A helical minibinder against CbiX, swap by swap

The most distinctive residue at this site is a tryptophan on the target's surface, a broad aromatic side chain with greasy neighbours on one side and polar loop residues on the other. The target is the cobalamin biosynthesis protein CbiX from Gammaproteobacteria, and the binder is a 67-residue helical minibinder.

Target sequence: MSARETESAQDTGSVTNTGSYPGSLSTSDTCHVILLAHGSSDPHWKETFEALARPSCDANPKAVVGYMELCEPSLEQQIVRLKKEGANCIKVVPLFLARGRHLRKDVPEMLERYRKEHGISLILTPPIGEHPALAQSIKAIVDDTLKAP
Starting binder sequence: SAEEFVKRFLELLKQENFKEMIELVKPLIEGNGIDYEEVEKEAKGHSDEDFVLYMLMRLIKKVRKRQ

Co-folded model of the target and the binder:
Amino acid sequence: MSARETESAQDTGSVTNTGSYPGSLSTSDTCHVILLAHGSSDPHWKETFEALARPSCDANPKAVVGYMELCEPSLEQQIVRLKKEGANCIKVVPLFLARGRHLRKDVPEMLERYRKEHGISLILTPPIGEHPALAQSIKAIVDDTLKAP
Amino acid sequence: SAEEFVKRFLELLKQENFKEMIELVKPLIEGNGIDYEEVEKEAKGHSDEDFVLYMLMRLIKKVRKRQ
Repeated sequence: MSARETESAQDTGSVTNTGSYPGSLSTSDTCHVILLAHGSSDPHWKETFEALARPSCDANPKAVVGYMELCEPSLEQQIVRLKKEGANCIKVVPLFLARGRHLRKDVPEMLERYRKEHGISLILTPPIGEHPALAQSIKAIVDDTLKAP
Repeated sequence: SAEEFVKRFLELLKQENFKEMIELVKPLIEGNGIDYEEVEKEAKGHSDEDFVLYMLMRLIKKVRKRQ
């Protein structure tokens, strides 16, 4: 219960194994990210999603795309792969506009099964439709369209 | 204006009125020289929500190429 209460003993230890201060240790345990898409049997749809995800995946090697159905790699395949690569925590970011049935029921039930089956921390974030960056992107698109010859 | 478009888009999203969102976004698709019929074909079999999302992603891709 009081595991963190070794606080008094560790400070007399010698040291400072905390980089510059305790808060910086949280960055060494950064969760991996799965960008969760519904999936499609049409390869153009899949290619469009992956092309848009690619800059994030290239800039952040802990981010990958996974699909609920209809194409690979599935959400479960990516969870298993990331666990083999050493992930302790995975954030699942739904590429959906609204919460809908998938986010109220289907995805939470899938994640609960996978937590039990694979023994890994899985965190479901709000969908991108609720992120303020979506409105900013739409505004930029409209502005660019109005300026186009 | 872009602000009016965003306001209407977000109102429709709150209502989960994806059919009206499709109609709202369609002129942006066409105004950026994207073939709407091609986009509709590629999204065949998907929900109206998926279709709106796909249209936005096609627009983002087009705008990035334009710089």

That tryptophan is W45 of the target. Near it lie the target's F49 and L52, the loop residue L97, and a helical stretch where I138, I141 and V142 alternate with the charged residues K139, D143 and D144. The starting binder covers this surface mainly with helix 1 and helix 4. Its L53, Y54 and M57 face the W45 side, F5 and F9 lie against I138, and E49 hydrogen-bonds to the backbone of L97 and A98. Every structure and every change in binding described here is computed by a model that judges predicted complexes; nothing is measured. Each mutant is compared with the incumbent, the best design so far, and replaces it only if it is predicted to bind better.

Q: The binder's L28, on helix 2, touches the target's V142 and T145. L53, on helix 4, sits against F49 and L97. Is L28N+L53M an upgrade over the incumbent for binding?

A: No, it's a predicted downgrade, and the starting design stays the incumbent. N28 now hydrogen-bonds to T145, while M53 shifts to F96, L97 and I128. Those contacts look respectable, so they don't explain the loss, and with both swaps made together neither can be singled out.

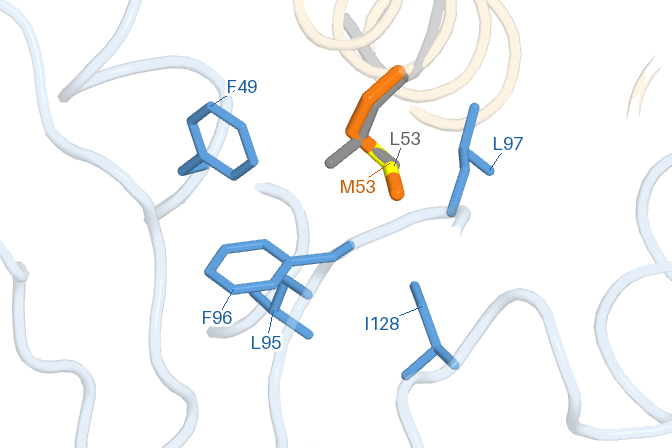
Close-up of L53M with the target's F49, L95, F96, L97 and I128; the old side chain is gray, the new one orange and the target's residues blue. Here and below, any dashes link polar atoms that lie close in one sampled model; some don't hold up in repeat predictions, and the text doesn't count them.

Q: F9, on the binder's helix 1, lies against the target's I138. So if I introduce F9M, does binding go down?

A: No, it is predicted to hold steady, and the incumbent stays. M9 still reaches I138, and the binder's A2 picks up contact with the target's D143. Methionine is greasy too, which probably lets it stand in for the ring here.

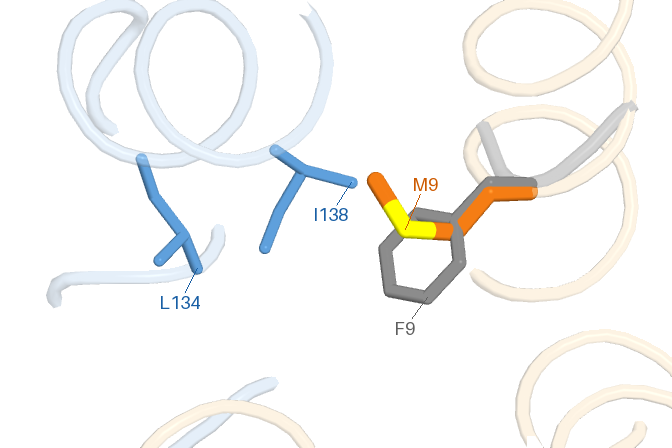
Close-up of F9M with the target's L134 and I138.

Q: K61, on the binder's helix 4, only grazes the target's T48 and L52. True or false: the K61L mutant binds the target less tightly than the incumbent does.

A: False; it is predicted to bind more tightly, and K61L becomes the incumbent. L61 settles against T48, A51 and L52, and the binder's R64 gains a hydrogen bond to the backbone of A51. The likely reason is that a greasy side chain suits the neighbourhood of A51 and L52 better than a charged lysine does.

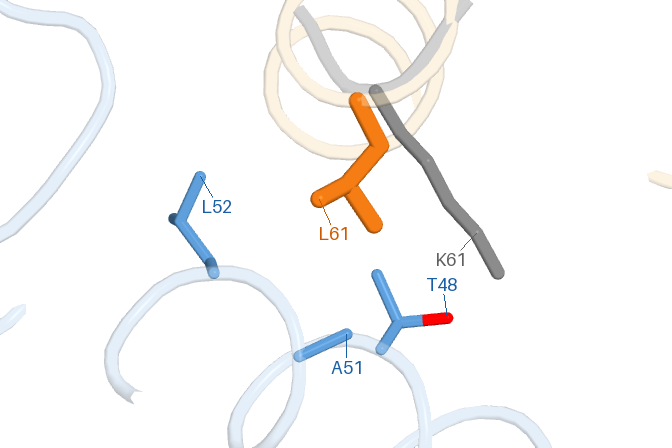
Close-up of K61L with the target's T48, A51 and L52.

Q: V6, on the binder's helix 1, touches the target's A135, I138 and K139. R64, on helix 4, hydrogen-bonds to the backbone of A51 and L52 and lies against L52 and P55. Does V6D+R64L strengthen the binding of the binder to the target?

A: No, binding is predicted to get weaker, so the incumbent with L61 stays. D6 keeps only a glancing approach to A135 and K139, L64 just skims L52, and the binder's M57 loses touch with T48. Contact fades at both swapped positions, which plausibly accounts for the loss, but the pair doesn't show how much each swap costs.

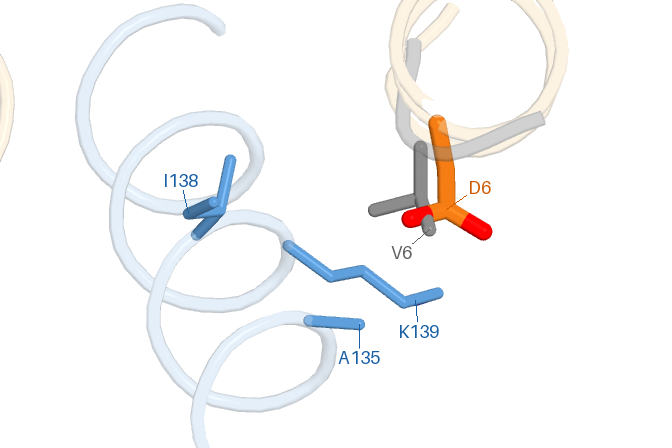
Close-up of V6D with the target's A135, I138 and K139.

Q: L13, on the binder's helix 1, rests on the target's L97 and G129. L59, on helix 4, rests on I141. What does L13Q+L59R do to the binder's affinity for the target?

A: It is predicted to lower it by a large margin, and the incumbent stays. The model no longer places either new side chain reliably against the target, so there are no new contacts to read. Putting a polar and a charged side chain where leucines met greasy residues is the probable trouble, though the two effects can't be separated.

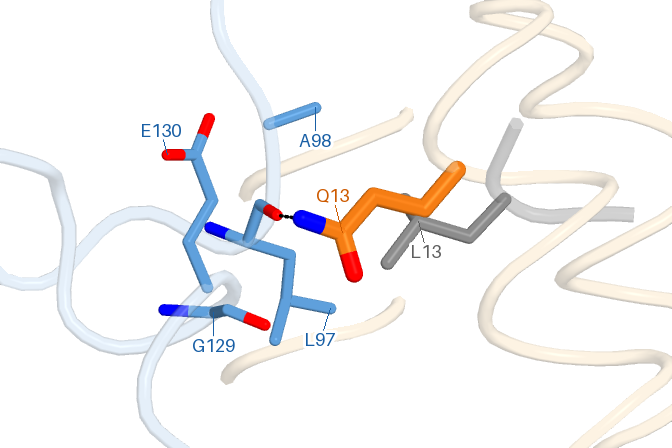
Close-up of L13Q with the target's L97, A98, G129 and E130.

Q: H46, in a loop of the binder, hydrogen-bonds to the target's S40 and lies against S40 and W45. Up, down, or flat: binding after H46L?

A: Flat, by prediction, and the incumbent stays. L46 keeps W45 but gives up S40. Around it, M57 gains W45, while E42 loses a hydrogen bond from its own backbone to W45, D50 moves off W45 and L53 moves off F49. Leucine's greasy contact with the tryptophan may make up for what is lost.

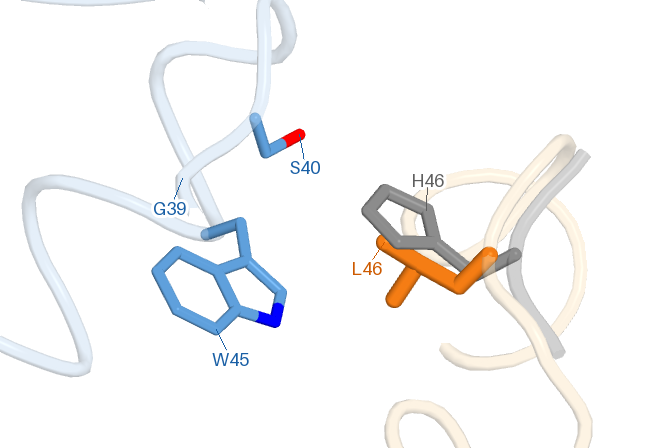
Close-up of H46L with the target's G39, S40 and W45.

Q: L10, on the binder's helix 1, brushes the target's A135, and F51, on helix 4, brushes W45. Is L10I+F51L an upgrade over the incumbent for binding?

A: No, it's a sideways move in the prediction, and the incumbent stays. I10 brushes A135 just as L10 did, L51 has no lasting contact with the target, and the binder's A43 now touches W45. Both original side chains touch the target only lightly, so there is probably little to lose at either place.

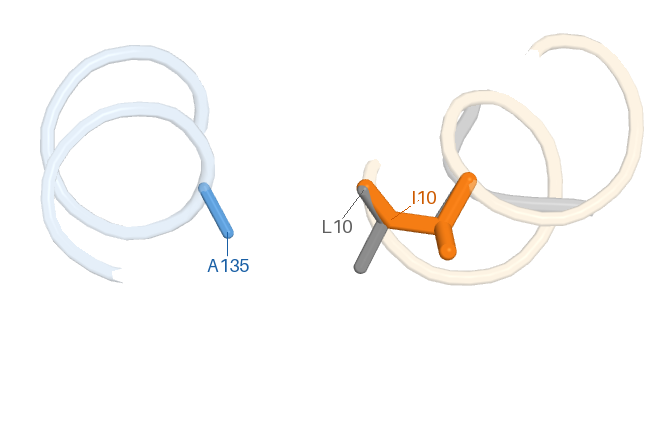
Close-up of L10I with the target's A135.

Q: E49, on the binder's helix 4, hydrogen-bonds through its side chain to the backbone of the target's L97 and A98, and also lies against L97. So if I introduce E49N, does binding go down?

A: Yes, it is predicted to drop, and by a lot; the incumbent stays. The model finds no dependable position for N49 on the target, so its contacts can't be described. Asparagine is shorter than glutamate and carries no charge, and it probably can't replace the hold on that loop.

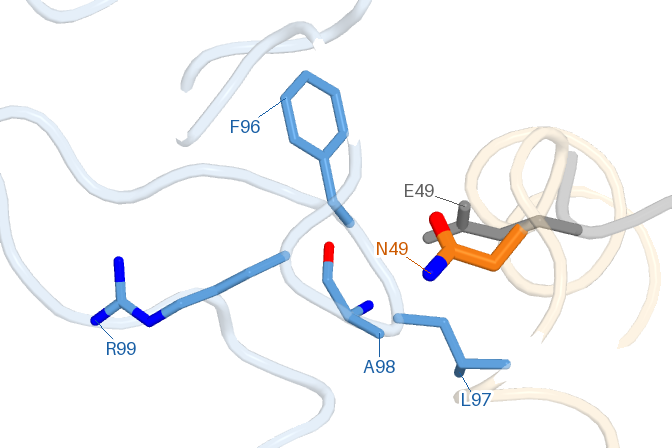
Close-up of E49N with the target's F96, L97, A98 and R99.

Q: L28, on the binder's helix 2, touches the target's V142 and T145. True or false: the L28T mutant binds the target less tightly than the incumbent does.

A: False; binding is predicted to be roughly equal, and the incumbent stays. T28 keeps T145 but not V142, and the binder's A2 gains contact with D143. Other greasy side chains, such as F5, still cover V142, which may be why a smaller, more polar residue is tolerated here.

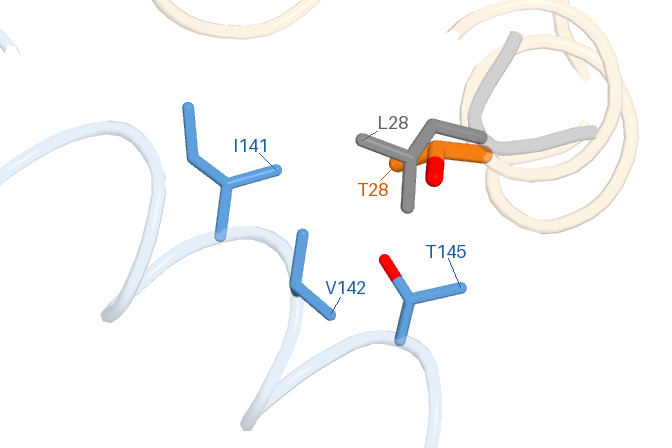
Close-up of L28T with the target's I141, V142 and T145.

Q: L59, on the binder's helix 4, rests on the target's I141. Does L59F strengthen the binding of the binder to the target?

A: No, binding is predicted to get weaker, and the incumbent stays. F59 still touches I141, but the binder's M57 loses T48. A phenylalanine ring is bulkier than leucine and may fit less comfortably, although the contacts alone don't prove it.

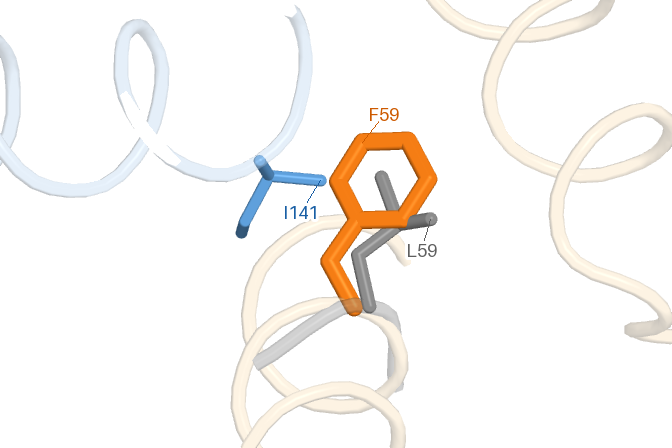
Close-up of L59F with the target's I141.

Q: L53, on the binder's helix 4, sits against the target's F49 and L97, and R66, further along the same helix, comes loosely near D144. What does L53E+R66K do to the binder's affinity for the target?

A: It is predicted to lower it, and the incumbent stays. E53 touches F96 and L97 and hydrogen-bonds to the backbone of L97, while K66 has no stable contact. L56 gains L97, but E16 leaves A98, and E49 loses both its packing on L97 and its hydrogen bond to that residue's backbone. The new glutamate may be competing with E49 for the same loop, though the paired swap leaves the blame unsettled.

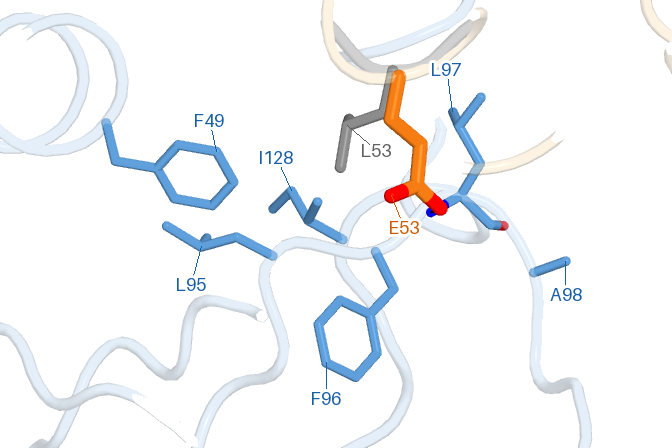
Close-up of L53E with the target's F49, L95, F96, L97, A98 and I128.

Q: G31, at the binder's helix 2, comes just within reach of the target's T145. Up, down, or flat: binding after G31H?

A: Flat, by prediction, and the incumbent stays. H31 has the same slight contact with T145. The larger side chain finds no new partner, which fits the unchanged result.

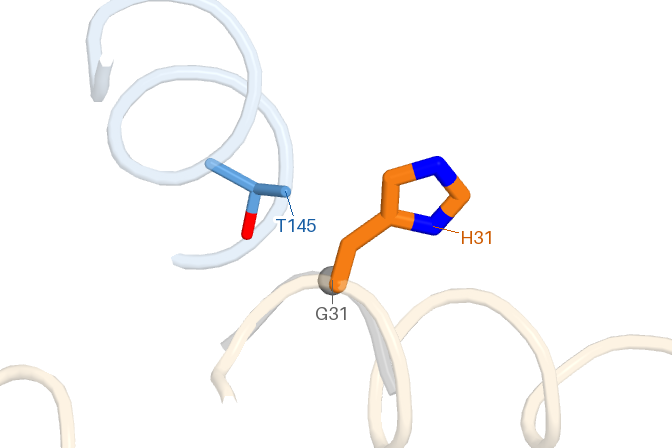
Close-up of G31H with the target's T145.

Q: V63, on the binder's helix 4, lies against the target's I141 and D144. Is V63R an upgrade over the incumbent for binding?

A: Yes, it's a predicted upgrade, and the incumbent now carries L61 and R63. R63 keeps I141 and forms a salt bridge with D144, and the binder's Y54 gains a hydrogen bond to T48. Pairing a positive charge with the target's aspartate is the likely benefit.

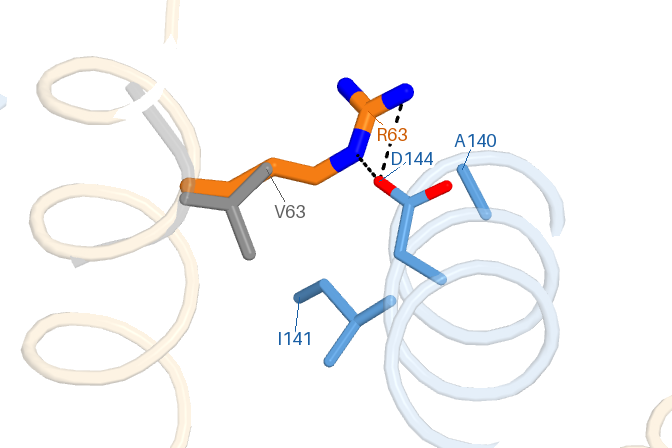
Close-up of V63R with the target's A140, I141 and D144.

Q: A2, near the start of the binder's helix 1, touches the target's V142. So if I introduce A2R, does binding go down?

A: Yes, it is predicted to drop, and the incumbent stays. R2 reaches K139, V142 and D143 and forms a salt bridge with D143. Meanwhile the neighbouring E3 loses its salt bridge and packing with K139, and L56 loses I138. The new charge pair seems to come at the expense of an existing one.

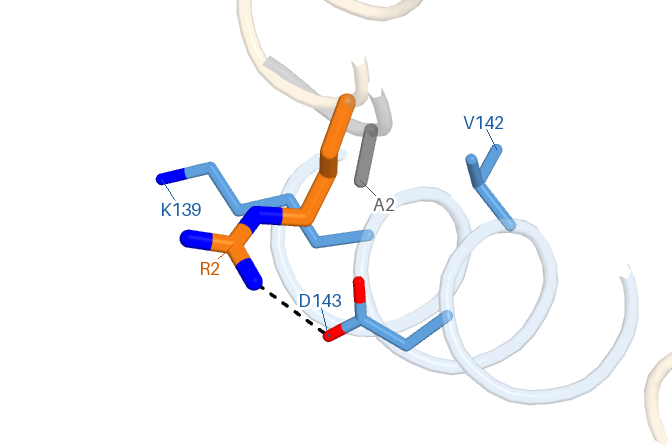
Close-up of A2R with the target's K139, V142 and D143.

Q: A2 touches the target's V142, and G31, on the binder's helix 2, barely meets T145. True or false: the A2S+G31A mutant binds the target less tightly than the incumbent does.

A: False; it is predicted to bind more tightly, and S2 and A31 join L61 and R63 in the incumbent. S2 touches K139 and V142 and hydrogen-bonds to D143, while A31 meets T145 as faintly as glycine did. Serine's small polar side chain plausibly helps by adding a bond without disturbing E3, but the share owed to A31 is unknown.

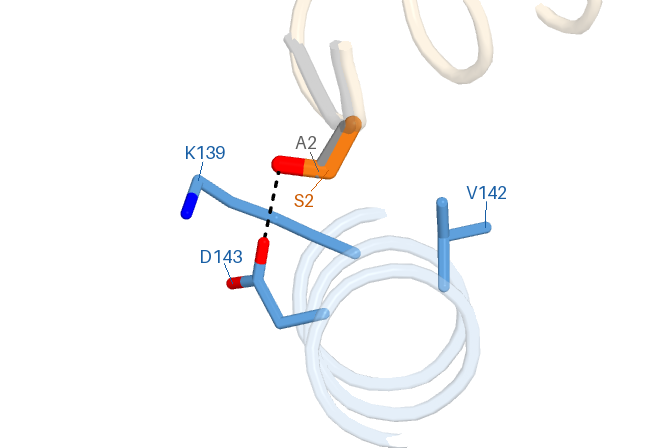
Close-up of A2S with the target's K139, V142 and D143.

Q: S2, now on the binder's helix 1, touches the target's K139 and V142 and hydrogen-bonds to D143. Does S2D strengthen the binding of the binder to the target?

A: No, binding is predicted to get weaker, and the incumbent stays. D2 touches K139, V142 and D143 and forms a salt bridge with K139, but E3 loses its own salt bridge with that lysine. D2 also brings a negative charge close to the target's D143, and that repulsion is a likely cost.

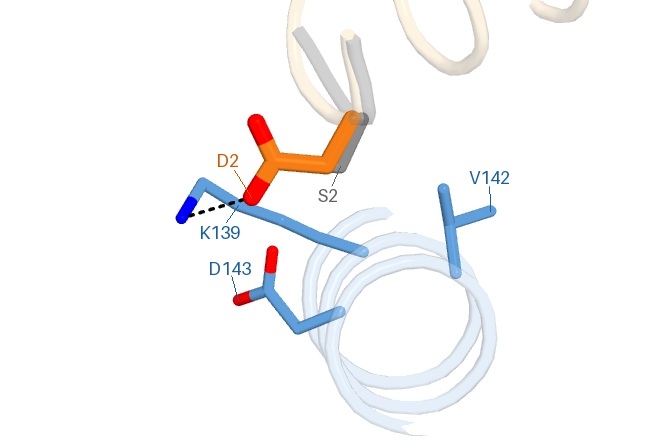
Close-up of S2D with the target's K139, V142 and D143.

Q: L59, on the binder's helix 4, rests on the target's I141. What does L59V do to the binder's affinity for the target?

A: It is predicted to lower it, and the incumbent stays. V59 still touches I141, so the contacts don't show what is lost. Valine is smaller than leucine and may simply fill the space less well.

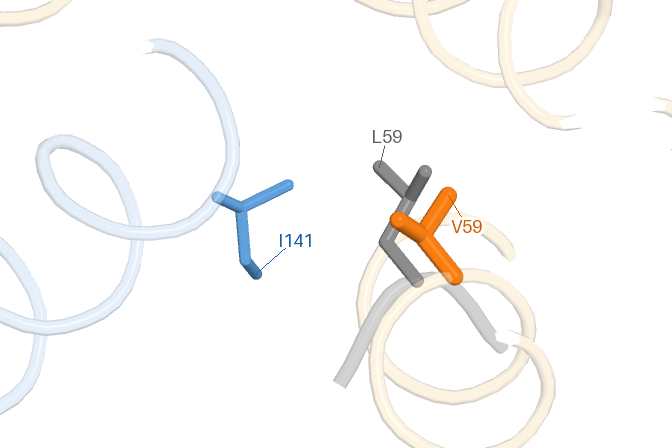
Close-up of L59V with the target's I141.

The best design overall is therefore the incumbent carrying A2S, G31A, K61L and V63R, and it is predicted to bind far better than the starting design.

Final binder sequence: SSEEFVKRFLELLKQENFKEMIELVKPLIEANGIDYEEVEKEAKGHSDEDFVLYMLMRLILKRRKRQ

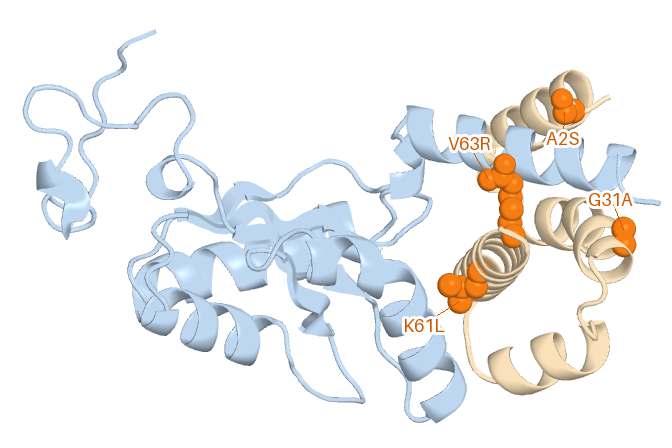
The whole final complex, with the target in pale blue, the binder in pale orange, and the side chains that differ from the start as orange spheres.

What does this target want from a binder? The predictions favor a greasy core with well-chosen polar contacts around it. On the binder's helix 4, position 59 favors leucine against the target's I141: phenylalanine and valine each lower predicted binding on their own. Position 61 favors a greasy residue beside A51 and L52. Leucine also looks best at position 53, near F49 and L97, but both alternatives there were tried alongside another swap, so that lesson is softer. The same caution applies to keeping V6, L13 and R64.

Among the polar positions, E49 stands out. The predictions strongly favor keeping its glutamate, which holds the backbone of L97 and A98. Position 63 favors arginine, which can pair with D144. Position 2 favors a small polar residue such as serine, close to D143 and K139; arginine and aspartate both form salt bridges there, yet both are predicted to weaken binding as E3 loses its own with K139. The gain from serine arrived together with A31, so its exact size is uncertain.

Other places are more forgiving. Methionine at 9, threonine at 28, leucine at 46 and histidine at 31 all leave predicted binding about level. What the predictions advise against is changing the size of L59, shortening E49, or adding a charge near K139 and D143 without checking what it does to E3. A new salt bridge is worth little if it costs one the binder already has.